# Substitutions at the interface of a minibinder and a TetR-type protein

The starting design is a 63-residue minibinder that rests against helices and adjoining loops of its target, an HTH tetR-type domain-containing protein. All structures and binding effects described here are computed, and none has been measured.

Target sequence: MKENKKTQIMKTALKLFAKQGFYNTTIADIAKEMGMSVGNMYNYFPSKESLAKELLLYSSNRFGEKLKEINEMNIHAKEKIKKIVELYFNMAEDEPELVDYFMRVYLSNKEIFANGCEGMLCVSAFVTEIMIFLEEGVRRKELKNQDFFSAFGLFMGYLGGLVFLSKEGILPKPLKEYIESVSENIYNALKA

Starting design: MTRIERSLLYEQLKKQFDRHGIKKSDEELHEAIEEGIEFFISKGYSFNLENFPKVVDETFAQL

The predicted pose of the binder on its target:
């Protein structure tokens, strides 16, 4: 089944953003890469900002769909944490442009959005599934009660930071070799 | 409650309705969410993990 045109445009934009940077990439650049007129591009995305917002939502939904599958499993929070780490590191290896864009926005969305997405609101699908995971863990007495932002930051900051360090060539091993130790560190920080 | 905290709570409650397939008008969902937020405020809850399920449960009870 063919991808819709909007999704094709977004994927092309991701590649160009990764290659030459968000600021240096124009709608015209993307249109040229797609073999489309600039006018036709504006039928799908009225501005570069609207494209950037929809792309963030797209990336958040990709994570959210997979996180929802993990949340629906009847397994202990420790095992869910391992699957979440695997998901994040596997996506970083399989879809590096998407993850790079996602990471850039959670670090600073003012670079991309003038009146922007404030904080977690642009990544709401991802935030929702992490919140559900944490809530369920507390309800099951598998995870300790604590401040949501502190717990969420451990996931977002720790995993995102490790992906960044890997991308910069600072980690001596592939991300996949850290899954066990990273998931144990997260579980030990969150366990009841 | 800060503006960011209120916006987060609103969006998370809305996503919970979507996740559970709740079929209500946008106005009904908005009203239920606002009641859930007022419940959160009235209880003096902090943004601790144990408090979200209580707010979700109360919000669903309004439907």

The binder's first helix lies along a mostly helical stretch of the target. Its R3 and R19 form salt bridges with target E118 and E129, respectively. Between them, binder E5, S7, L8, E11, Q12 and K15 cover a surface that includes target L121, T128, M131, F148 and F149.

A second contact region comes from the binder's third helix and the loop leading into it. Binder F47 and L49 make backbone-to-backbone hydrogen bonds with target F148 and Q146, while binder F52 and P53 lean against the target helix at E135. This starting sequence serves as the first working design.

## 1. R3→Y

The predicted affinity conferred by R3→Y trails that of the working design. Arginine at this position in the first helix pairs with E118 in a target loop. Tyrosine has no positive charge to offer the carboxylate, so loss of the salt bridge is a plausible cause, although the variant cannot be placed reliably on the target. R3 is retained.

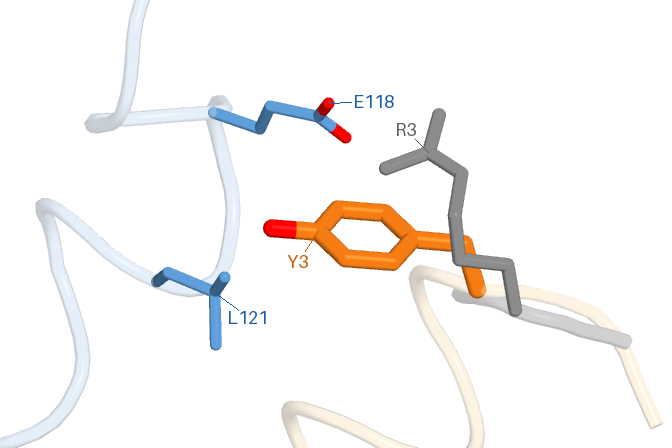
R3→Y beside target E118 and L121, with the old side chain in gray, the new one in orange and target residues in blue. In every panel, a dashed line is a polar contact in that particular model; some don't hold up in repeat predictions, and the text doesn't count them.

## 2. L49→M

L49→M is likely a wash for predicted binding. At the start of the third helix, the leucine contacts target L134, V138, Q146 and F148, and its backbone hydrogen-bonds to target N145 and Q146. Methionine's contacts are uncertain, but a nonpolar side chain of similar size may fill the space about equally well. The working design is unchanged.

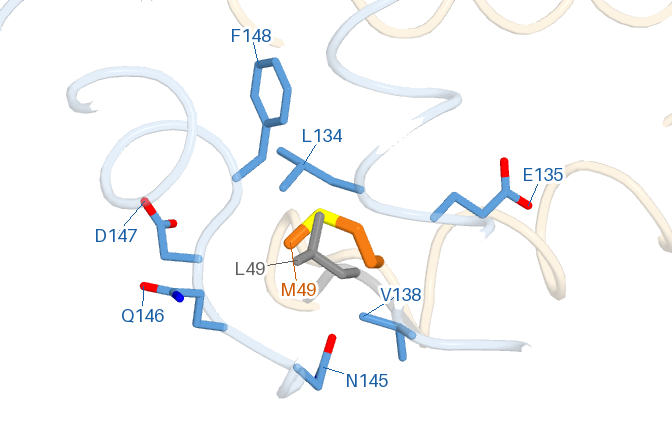
L49→M among target L134, V138, N145, Q146 and F148.

## 3. F52→Y

The F52→Y variant is predicted to bind the target less avidly than the working design. The phenylalanine projects from the third helix against target M131, E135 and F148. Tyrosine adds only a hydroxyl, which could crowd this site or be buried without a hydrogen-bond partner. The modelled complex is too uncertain to confirm either explanation, and F52 stays.

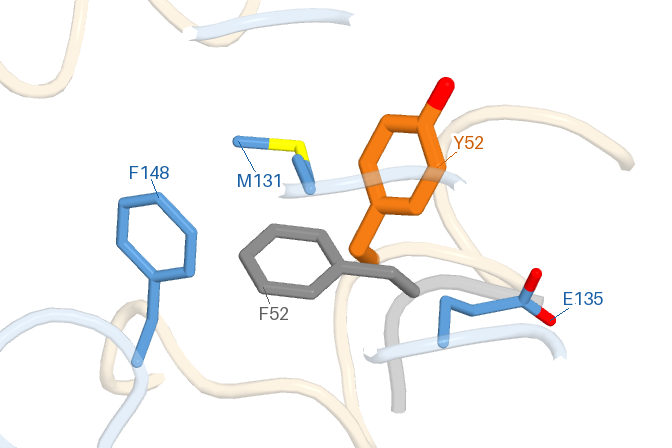
F52→Y next to target M131, E135 and F148.

## 4. L49→W

When L49→W is introduced into the working design, computed binding declines. No dependable structure emerges, so the cause must be inferred. The space bounded by target L134, V138 and F148 seems to accept leucine or methionine, whereas a bulky, rigid indole may push the binder's backbone away from its partners in the target loop. The substitution is set aside.

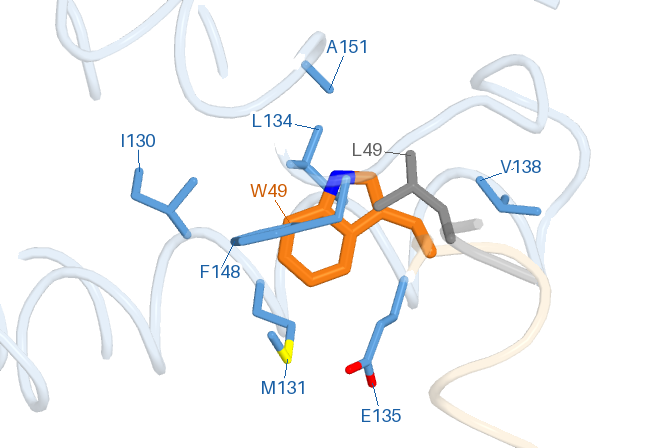
L49→W, laid onto the earlier design's pose, with target M131, L134, V138, F148 and A151.

## 5. R19→Q

In the calculations, R19→Q appears to compromise binding. The arginine reaches from the first helix to form a salt bridge with target E129 and rests against target I132. Glutamine is shorter and neutral, so it may give up both reach and electrostatic attraction, though its position is unresolved. R19 is kept.

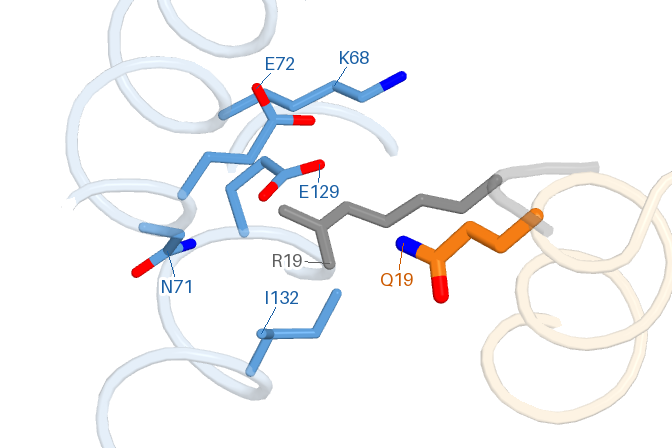
R19→Q, superposed on the earlier design's pose, near target N71, E72, E129 and I132.

## 6. E50→Y

The modelled affinity with E50→Y falls below that of the working design. Near the start of the third helix, the glutamate lies against target N145 and hydrogen-bonds to it through both side chain and backbone. An aromatic ring may suit this small polar partner poorly, but there is no trustworthy geometry against which to check the idea. E50 remains.

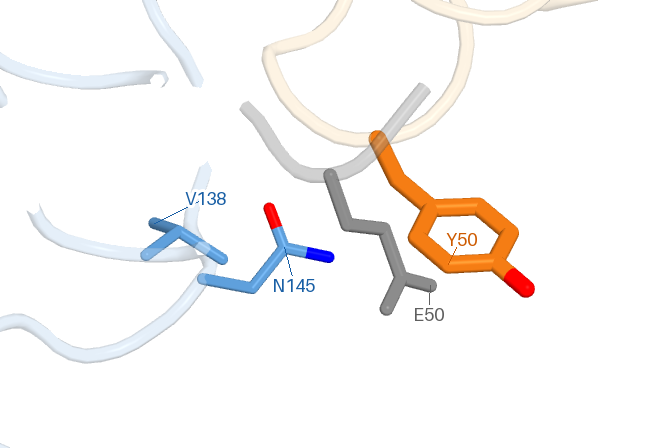
E50→Y alongside target V138 and N145.

## 7. F47→S

F47→S is predicted to be a setback. In the loop before the third helix, the phenylalanine rests on target F149 while its backbone pairs with that of target F148. Serine could in principle keep the backbone bond, but it cannot replace the ring's nonpolar surface. Lost packing is a reasonable inference, although the variant's placement is unclear. F47 is retained.

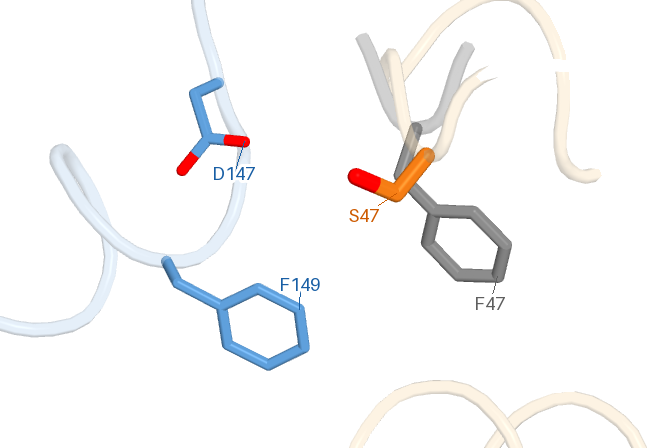
F47→S near target D147 and F149.

## 8. L49→T

The L49→T variant is predicted to bind far more avidly than the working design. Threonine keeps the contact with target L134 and the backbone hydrogen bonds to target N145 and Q146. It gives up leucine's packing against target V138, Q146 and F148, but its hydroxyl now hydrogen-bonds to the target backbone at K144 and Q146.

The site thus appears to reward a small side chain that can satisfy the polar edge of the loop, a combination that leucine, methionine and tryptophan do not offer. The first helix adjusts too. Binder L8 exchanges target F148 for V127, binder Q12 reaches target I132, and binder K15 bonds to the backbone of target A125. This variant becomes the working design.

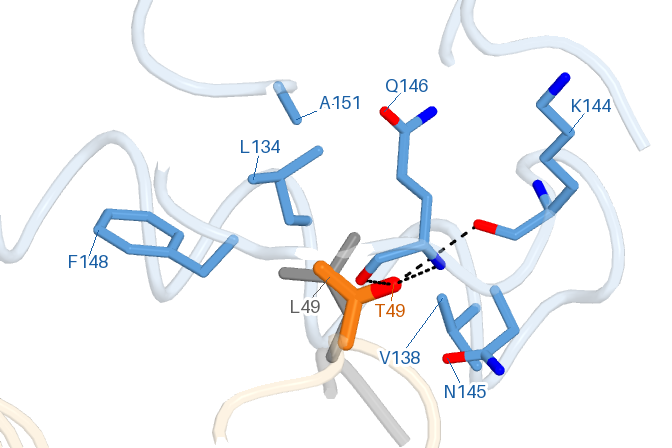
L49→T with target L134, V138, K144, N145, Q146 and F148.

## 9. Q12→F

With Q12→F added to the working design, predicted binding improves. Midway along the first helix, the glutamine contacts target T128, M131 and I132. Phenylalanine keeps the contacts with M131 and I132 and reaches target E135 in place of T128. Its ring probably covers the nonpolar methionine and isoleucine better than an amide does.

Elsewhere, binder R19 gains a hydrogen bond to the backbone of target N71. Binder L8 loses contact with target M131, and binder T49 loses its bonds to target K144 and N145. F12 is carried forward together with T49.

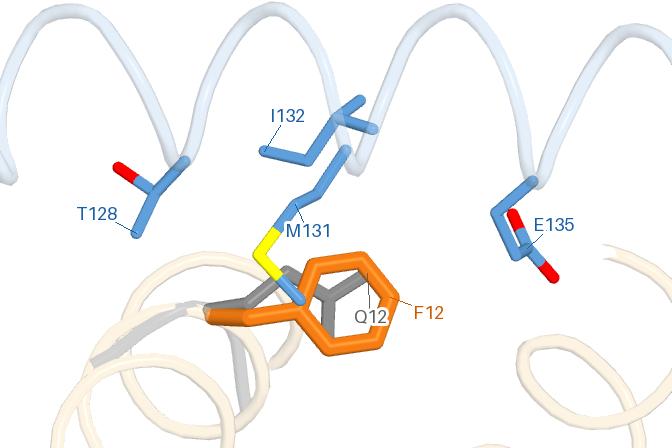
Q12→F against target T128, M131, I132 and E135.

## 10. P53→V

By prediction, P53→V appears to be neutral. In the third helix, both residues lie against target E135, V138 and R139 and make a backbone hydrogen bond to R139, suggesting that either compact nonpolar side chain serves. Binder T49 and E50 gain backbone bonds to target N145, while packing is lost between binder L8 and target M120 and between binder T49 and target F148. The working design keeps proline.

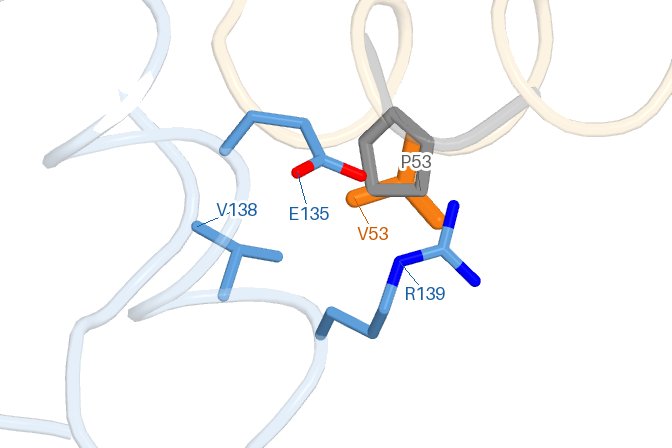
P53→V beside target E135, V138 and R139.

## 11. N48→G

The computed affinity with N48→G roughly equals that of the working design. The asparagine, in the binder's loop, touches target Q146 and hydrogen-bonds to its backbone. Glycine only grazes target Q146, D147 and F148, and binder E50 also loses a bond to target N145. These polar contacts may contribute little net energy, perhaps because water can replace them. N48 stays.

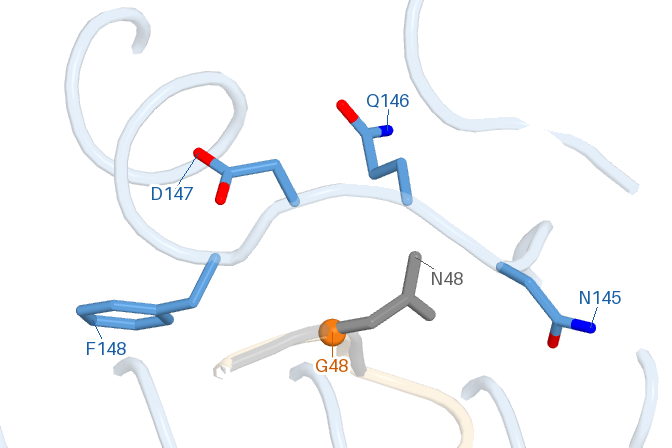
N48→G along target N145, Q146, D147 and F148.

## 12. N48→I

N48→I is expected to make little difference to binding. Isoleucine forfeits the side-chain hydrogen bond but settles against target N145 and Q146. Binder T49 regains its bonds to target K144 and N145, binder E50 adds a backbone bond to N145, and binder P53 loses contact with target V138. Taken with the glycine result, this suggests that position 48 depends little on its side chain. The substitution is not adopted.

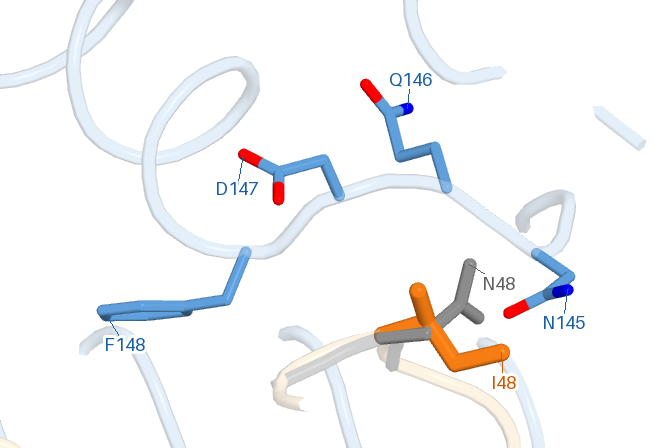
N48→I beside the target loop from N145 to F148.

## 13. F47→V

The F47→V variant is predicted to bind far less avidly than the working design. Here the phenylalanine contacts target M131 as well as F148 and F149. Valine preserves the backbone pairing and still touches the target's aromatic residues, but it no longer reaches M131. Hydrogen bonds from binder R19 to target N71 and from binder E50 to target N145 also disappear.

Since both serine and valine fare worse, the position seems to need the size and reach of the ring, beyond nonpolar character alone. F47 is kept.

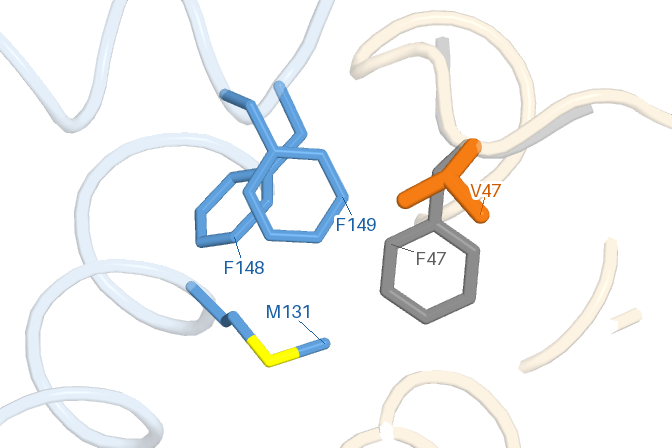
F47→V among target M131, F148 and F149.

## 14. R3→K

When R3→K is introduced, modelled binding holds steady. Lysine preserves arginine's salt bridge with target E118. Set beside the decline with tyrosine, this points to positive charge as the useful property at this position. The working design retains arginine.

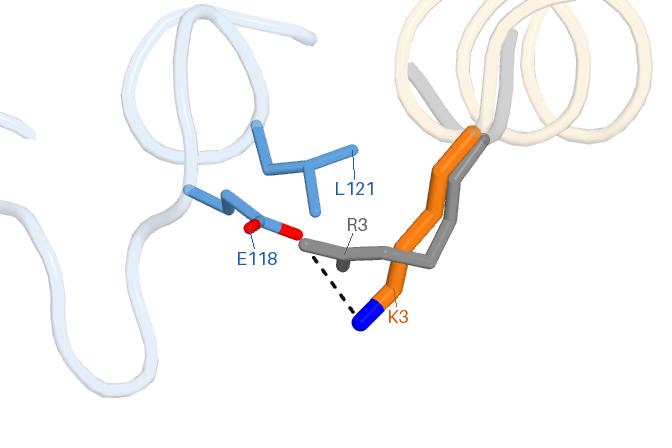
R3→K near target E118 and L121.

## 15. D57→A

In the computed comparison, D57→A appears to leave binding about the same. The aspartate in the third helix forms a salt bridge with target R139. Alanine makes no persistent target contact, and the backbone bond from binder P53 to R139 is lost too. The contacts alone do not explain why this costs so little, although exposed ion pairs often barely repay the cost of shedding water. D57 remains.

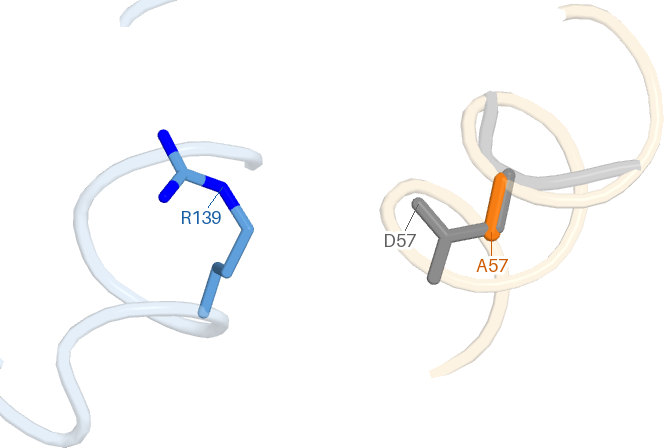
D57→A opposite target R139.

## The resulting design

The best design in the series carries L49→T + Q12→F and is predicted to bind far better than the starting design, with a confidently modelled interface.

Final sequence: MTRIERSLLYEFLKKQFDRHGIKKSDEELHEAIEEGIEFFISKGYSFNTENFPKVVDETFAQL

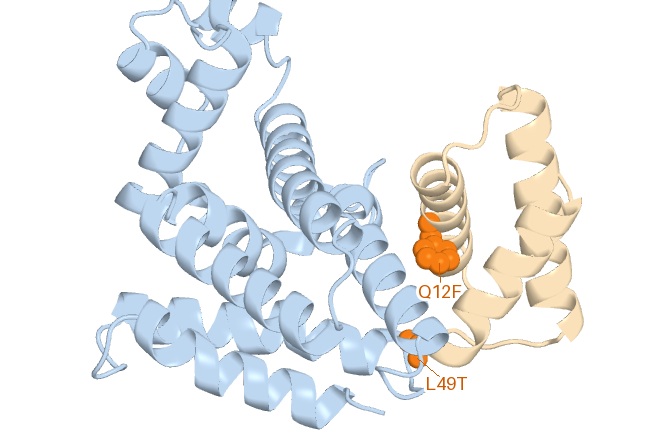
The whole final complex, with the target in pale blue, the binder in pale orange and the substituted side chains F12 and T49 as orange spheres.

## What the target asks of a binder

The predictions favor phenylalanines at binder positions 12, 47 and 52, gathered around target M131 and extending to I132, E135, F148 and F149. Beside this cluster, the backbones of binder residues 47 and 49 pair with the target loop. Threonine at 49, small and able to hydrogen-bond to that loop, gives the largest predicted gain.

Toward the edges, the models favor a positive side chain at binder position 3 for target E118, and glutamate over tyrosine at 50 for target N145. They also prefer arginine to glutamine at 19. In the final complex that arginine contacts target N71 and I132, while binder K15 supplies the salt bridge to target E129. Binder positions 48, 53 and 57 tolerate the substitutions tried.

The predictions argue against shrinking the ring at 47, adding a hydroxyl at 52, placing tryptophan at 49 or removing the positive charge at 3 or 19.